# Editing a minibinder against a CarD family regulator

The target was a CarD family transcriptional regulator from Caloramator, possibly one domain of the full protein. Its site combined a hydrophobic patch, formed largely by strand residues, with charged and polar side chains on nearby loops and helices.

Target sequence: MFEIGDKVFVKNFGGGVITNIQEKNVNGIRKKYYEIKLVIDNICIYLPIDEKNKIRGVIERSKLEDCLKILKEFKGDLPNKCIDRYKLYKYTLEQTDPIEMAKLIKCMDVNFKRKKPSNFDKNNFEKILNTFCSEICLVLQRDFNETKKIILENLKS

Starting 89-residue minibinder: MSEEEEIEVIIIVVDEDGDYEIVITPTITYSQLKKLLKRFSGKKVYFSINHNGKIMYYRSDKDKFIELDEETFERMIAEIYARRERRRR

The two are predicted to dock like this:
Amino acid sequence: MFEIGDKVFVKNFGGGVITNIQEKNVNGIRKKYYEIKLVIDNICIYLPIDEKNKIRGVIERSKLEDCLKILKEFKGDLPNKCIDRYKLYKYTLEQTDPIEMAKLIKCMDVNFKRKKPSNFDKNNFEKILNTFCSEICLVLQRDFNETKKIILENLKS
Amino acid sequence: MSEEEEIEVIIIVVDEDGDYEIVITPTITYSQLKKLLKRFSGKKVYFSINHNGKIMYYRSDKDKFIELDEETFERMIAEIYARRERRRR
């Protein structure tokens, strides 16, 4: 159970802050909802409180440090086949694990410097990067765009 | 129509496994709705827009949204809910 003010990660939406908990009647069904202000596009959503597998608290700073190390040092390859990259991007976006996002971000950054990426690859890089940064900015208590710049600088190393 | 007029939207997003999530945006603009729906590109999406009491219903078809009548929308949503209930047993 989360409380008002809690920093959370919401599946498919990224990082946000719980701004209210209230009962709502939607299509004749009365449930309690979290009201969540999302980092990406600064929109508000309601999520039923019984959707426990769709939401988690943001990561701790120790895990953030692990992510930053990965962005600097991780070595791995992207699949050569487009269909295998599609599956990997999709799987990573469906997971809520920022360690796996950091690994993929690093792999994509390195691979795109060696071989020009397709528009599909570029779009997924942006999706994954934005999703990752939406959580990290809450952990750092920094602006989203400022955080994105910080993360991109960590890739250069 | 004004891109700045505020609307209430209920969005149901269905994944490949048939699980779903419900998103309610209590007050957003049409511009914000367009951006939000792009996050779900490639997924099955059903949504209703309430604009000053007039409710319109939609489903996704590739990159387009097709308007539905209320009865059709309600039937599709009921089937999605029933599928989740079967899996939770």

In the starting design, the binder's second strand paired with the target's backbone at Tyr46, while its first helix lay against target Phe13, Ile40, Asp41 and Ile43. Each candidate was made from the best design up to that point, called the working design. All structures and outcomes here are computed predictions, unverified by measurement.

## 1. K35R+F40L

The K35R+F40L variant was predicted to associate with the target far more readily than the starting design, and became the working design. In the binder's first helix, Arg35 formed a salt bridge with target Asp41, which lysine had only rested against. Leu40 kept the contact with target Phe13 but left Asn12. Elsewhere, binder Asp15 gained salt bridges to target Lys11 and Lys54, while binder Arg39 lost its bridge to Asp41. Better charge pairing and a more compact hydrophobic side chain may both have helped, but neither edit was tested alone.

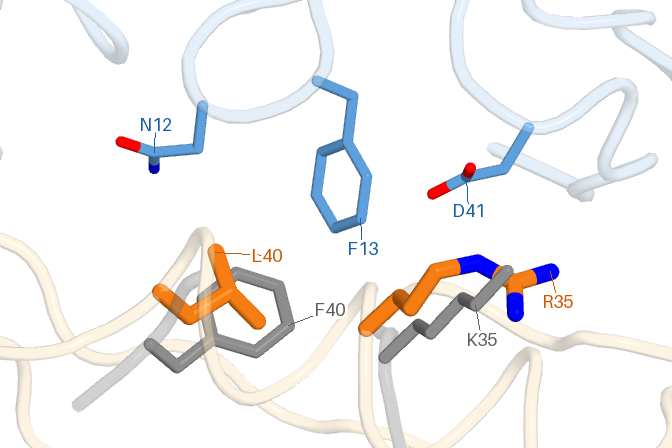
K35R+F40L beside target Asn12, Phe13 and Asp41, with old side chains gray, new ones orange and target residues blue. Dashes in these pictures mark polar contacts in a single prediction; only those that persist from model to model count as bonds in the text.

## 2. E21A+L36F

Once E21A+L36F was introduced, predicted binding weakened. On the second strand, alanine gave up Glu21's hydrogen bond to target Asn12 and hardly reached Leu47 and Lys54. In the helix, Phe36 added target Leu38 and Ile45 to leucine's partners, Phe13 and Ile43. Binder Glu16 also lost its salt bridge to target Lys90. Lost polar contacts or crowding by the ring could explain the decline.

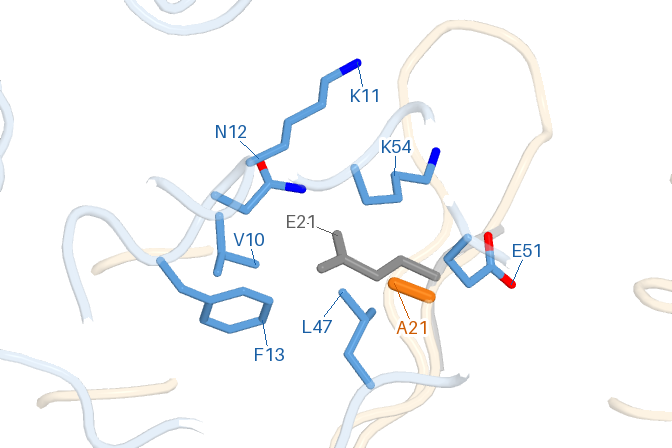
E21A near target Asn12, Leu47 and Lys54.

## 3. R35F+L40N

Against the working design, R35F+L40N lost heavily on predicted affinity. No reliable bound arrangement emerged, so the new contacts were unknown. Phenylalanine could not reproduce Arg35's salt bridge to target Asp41, and polar asparagine was a poor substitute for leucine against target Phe13. Either change could have contributed.

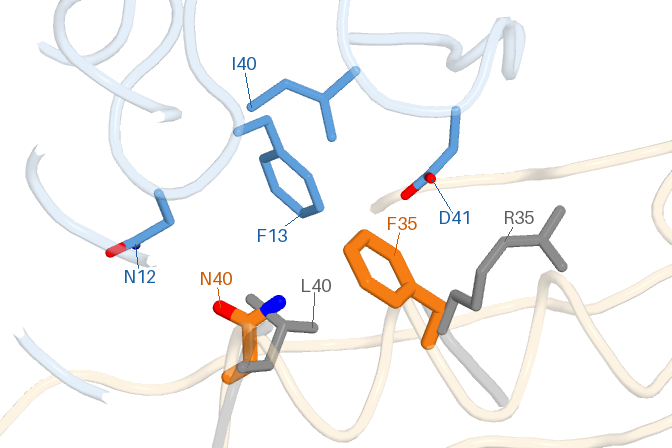
R35F+L40N with target Phe13 and Asp41.

## 4. Q32L+L36T

With Q32L+L36T, the modelled binder appeared to hold the target about as tightly, and the working design stood. Both edits lay in the first helix. Leu32 rested on target Asp41, whereas glutamine had rested on Ile43. The shorter Thr36 only grazed target Phe13 and Ile43, which leucine had covered. The tie could have reflected two neutral edits or opposing effects.

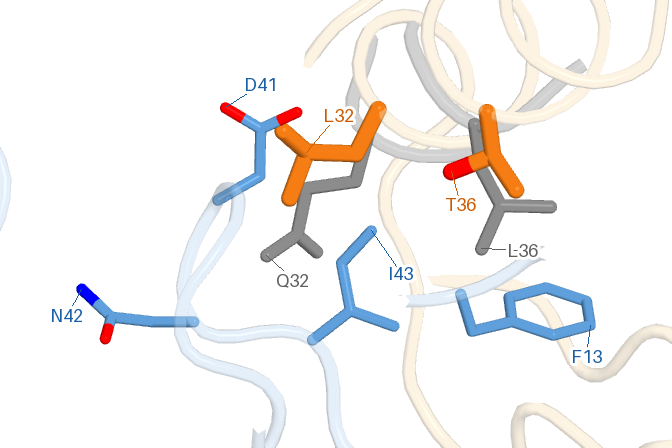
Q32L+L36T near target Phe13, Asp41 and Ile43.

## 5. I77L

The I77L variant was predicted to associate about as readily as the working design and was not kept. In the binder's second helix, isoleucine had lain against target Asn27, while leucine made only marginal contact. That contact apparently contributed little.

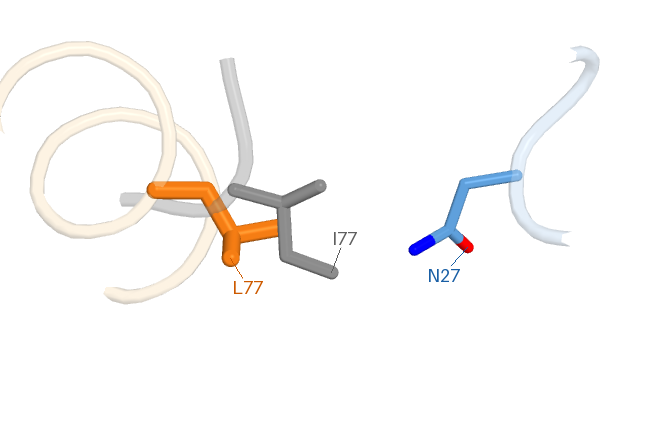
I77L beside target Asn27.

## 6. L40K

L40K made the binder a far weaker one in the prediction. Leu40 had sat against target Phe13, and with lysine no dependable complex was obtained. Placing a charge against this hydrophobic patch was probably costly. Together with candidate 3, the result suggested that binder position 40 needed a nonpolar side chain.

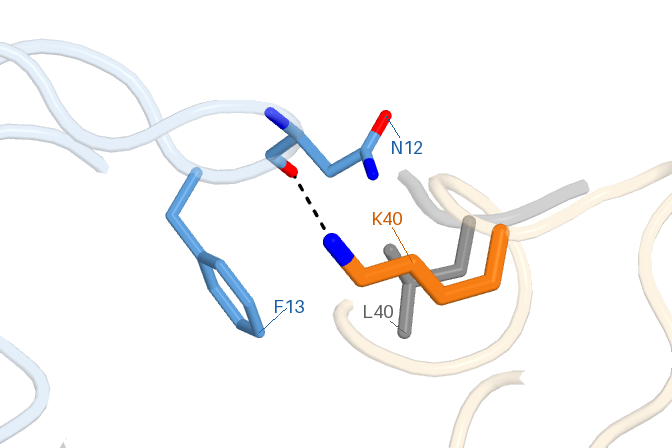
L40K near target Asn12 and Phe13.

## 7. V23W+Q32K

The V23W+Q32K variant lost to the working design on computed affinity. On the second strand, Trp23 reached target Val10 and Leu47 as well as valine's partners, Phe13 and Ile45. Lys32 traded glutamine's contact with target Ile43 for a hydrogen bond to the Asp41 backbone. Binder Glu21 gained a salt bridge to target Lys54, but binder Asp15 lost its bridge to Lys11. The bulky ring may have disturbed the fit, although the edits could not be separated.

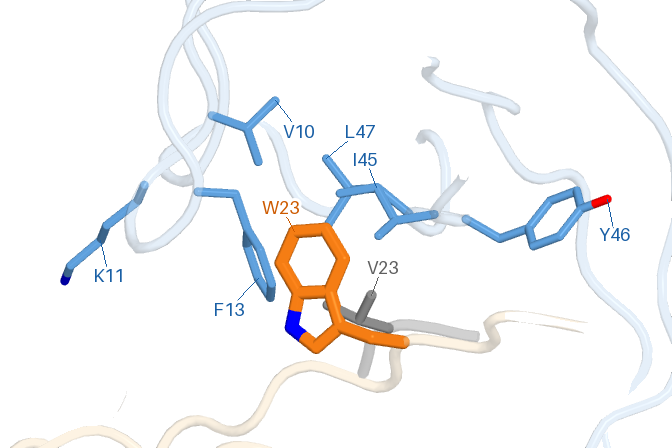
V23W among target Val10, Phe13, Ile45 and Leu47.

## 8. V23L

With V23L, the binder was expected to bind less tightly. Leucine met the same target residues as valine, Phe13 and Ile45, so the contacts did not explain the loss. Its greater size or lower preference for strands may have mattered.

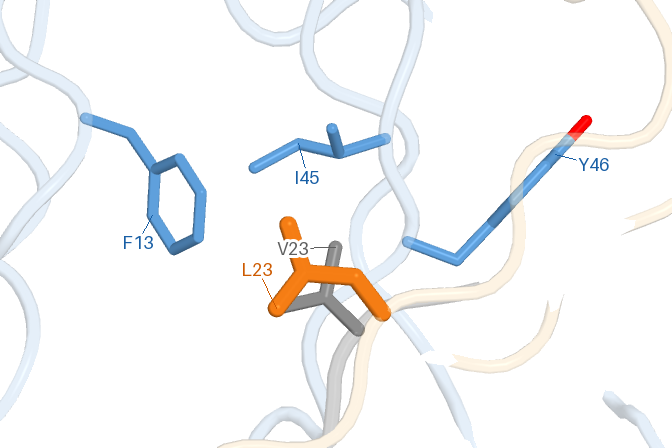
V23L beside target Phe13 and Ile45.

## 9. V23I

The V23I variant was predicted to associate less readily than the working design. Isoleucine also retained target Phe13 and Ile45, but binder Asp15 lost its salt bridge to target Lys11. Because isoleucine shares valine's beta branching and suits strands, size seemed the likelier problem: every larger residue tried here accompanied a decline.

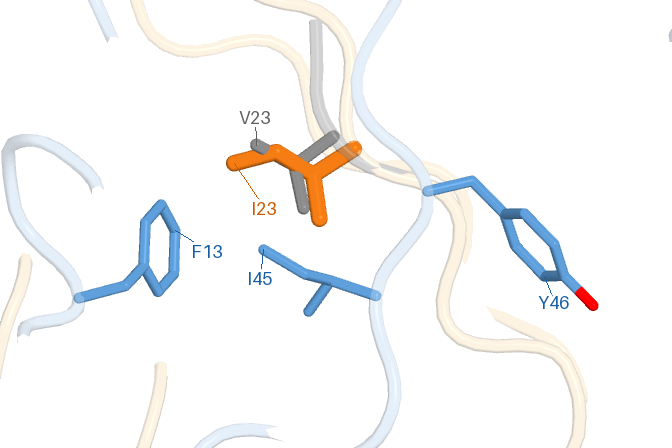
V23I beside target Phe13 and Ile45.

## 10. R35H

Once R35H was introduced, predicted binding was neither clearly tighter nor weaker, and Arg35 was retained. The shorter, mostly neutral histidine lost the salt bridge and scarcely reached target Asp41. Binder Arg39, a helical turn away, formed a bridge to Asp41 instead, which may have compensated.

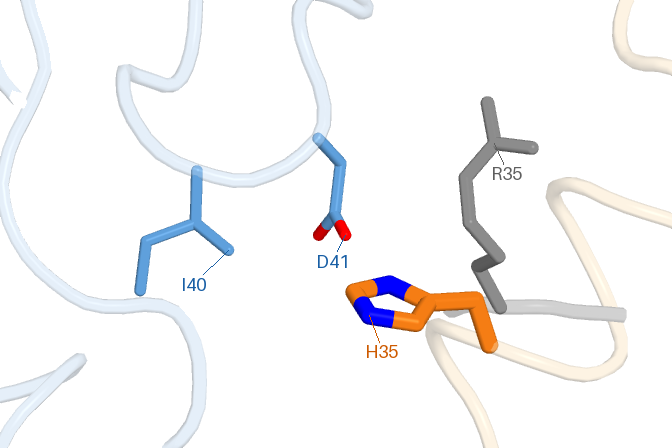
R35H near target Ile40 and Asp41.

## 11. Q32L

Q32L alone won on predicted affinity and was carried forward. As in candidate 4, the side chain's contact moved from target Ile43 to Asp41. Binder Glu16 also ceased to sit near the like-charged target Glu94. Leucine favors helices and is easier to bury than glutamine, which may have helped. The gain implied that L36T had cancelled this benefit in candidate 4, probably by thinning the hydrophobic packing.

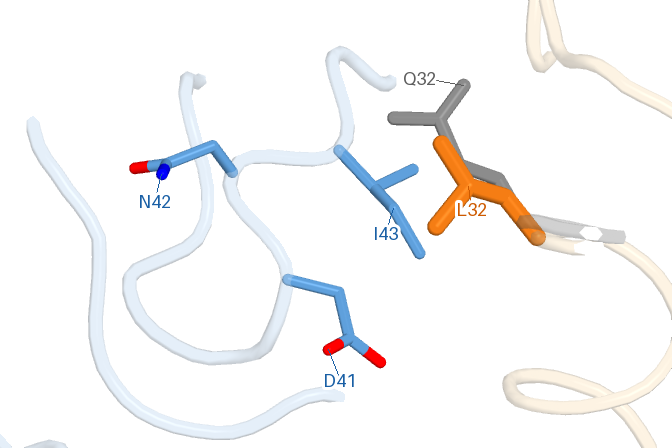
Q32L near target Asp41 and Ile43.

## 12. L36M

With L36M, the binder appeared to bind more tightly in the model, and this became the working design. Methionine kept leucine's contacts with target Phe13 and Ile43, and binder Leu32 now reached Ile43 too. A flexible, unbranched side chain may have fitted the patch better, supplying the reach threonine lacked without phenylalanine's rigid bulk.

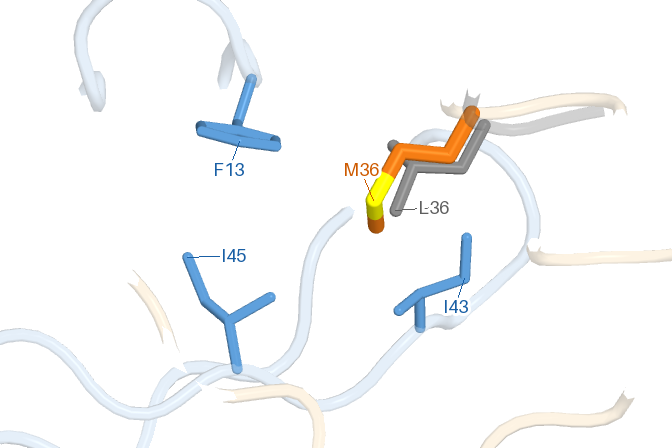
L36M with target Phe13, Ile43 and Ile45.

## 13. I10Q

The I10Q variant was predicted to associate far less readily than the working design. Ile10, on the binder's first strand, had only brushed target Val26, whereas glutamine made a hydrogen bond to Asn27. These contacts did not account for the drop. Isoleucine may instead have supported the binder's own fold.

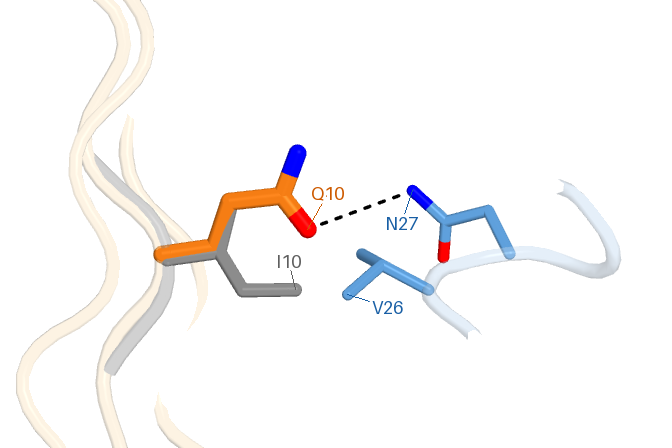
I10Q near target Val26 and Asn27.

## 14. I22P

Once I22P was introduced, predicted binding became much weaker. Isoleucine had only lightly touched target Tyr46, Leu47 and Pro48, and proline remained similarly distant from Tyr46 and Pro48. The likelier cause lay in the backbone: proline lacks an amide hydrogen and could have distorted the strand that paired with the target.

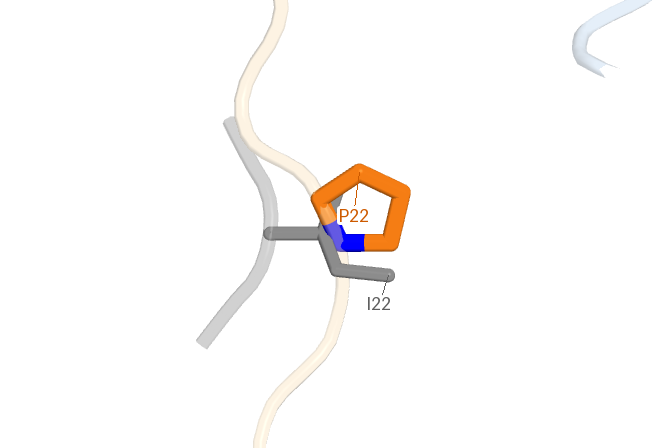
Close-up of I22P in the binder.

## 15. D15N

Against the working design, D15N lost by a wide margin on modelled affinity. Asp15, on the first strand, had formed a salt bridge with target Lys11 while lying near the like-charged Glu94. Neutral asparagine made only faint contact with either, and binder Glu21 and Pro26 lost contact with target Phe13 and Cys44, respectively. The attraction to Lys11 apparently outweighed any repulsion from Glu94.

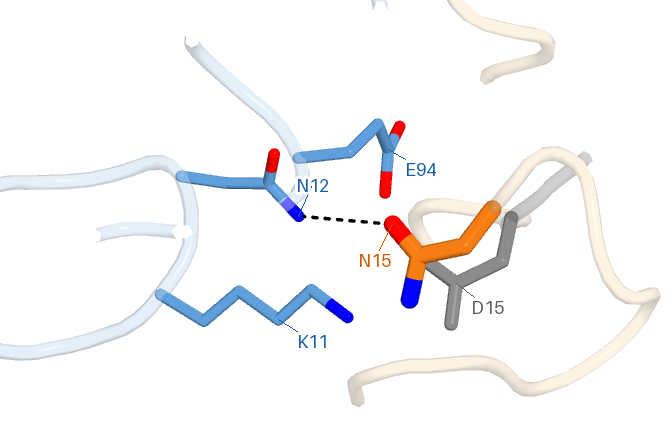
D15N with target Lys11, Asn12 and Glu94.

## 16. E21Q

With E21Q, the binder was expected to bind about as tightly, and the edit was not adopted. Glutamine preserved the hydrogen bond to target Asn12 and the contacts with Phe13 and Lys54, and hydrogen-bonded to the Lys11 backbone. Read alongside candidate 2, this suggested that reach and hydrogen bonding mattered more here than charge.

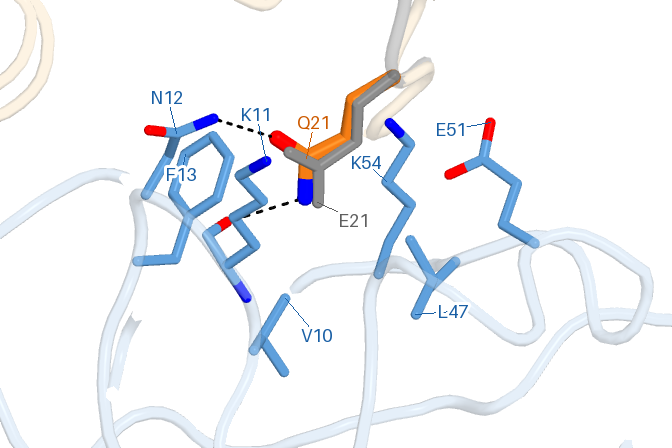
E21Q among target Lys11, Asn12, Phe13 and Lys54.

## 17. E16D

The E16D variant was predicted to associate about as readily as the working design, which stayed unchanged. In this binder loop, the shorter aspartate kept the salt bridge to target Lys90, but lost glutamate's packing against it and lay near target Glu94. Keeping the charge pair was apparently sufficient.

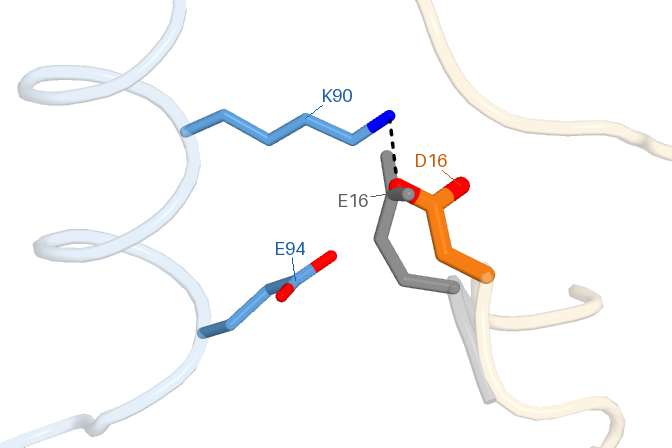
E16D near target Lys90 and Glu94.

## The final design and what the target favored

The best design overall was candidate 12, carrying Q32L+K35R+L36M+F40L. It was predicted to bind far better than the starting design, with a confidently modelled interface.

Final sequence: MSEEEEIEVIIIVVDEDGDYEIVITPTITYSLLKRMLKRLSGKKVYFSINHNGKIMYYRSDKDKFIELDEETFERMIAEIYARRERRRR

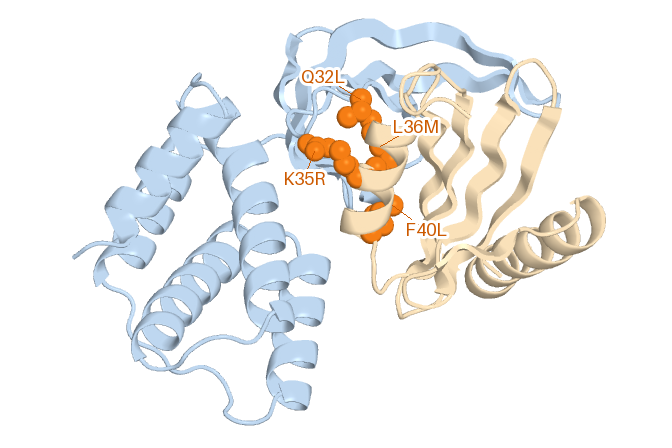
The final complex, with the target pale blue, the binder pale orange and side chains that differ from the start as orange spheres.

The predictions favored nonpolar cover over target Phe13 and Ile43, supplied by binder Leu32, Met36 and Leu40, with a small valine at position 23. Beside these, binder Ile24 paired with the backbone of target Tyr46. Around this core, they favored an acid at binder position 15 for target Lys11. Either acid served at 16 for Lys90, as did glutamate or glutamine at 21 for Asn12, and an arginine at 35 or 39 could pair with Asp41.

The predictions disfavored larger residues at binder position 23, a short polar one at 36, charge and probably polarity at 40, and loss of the charge at 15. They also argued against proline at 22 and glutamine at 10, strand positions that hardly contacted the target but probably maintained the binder's shape.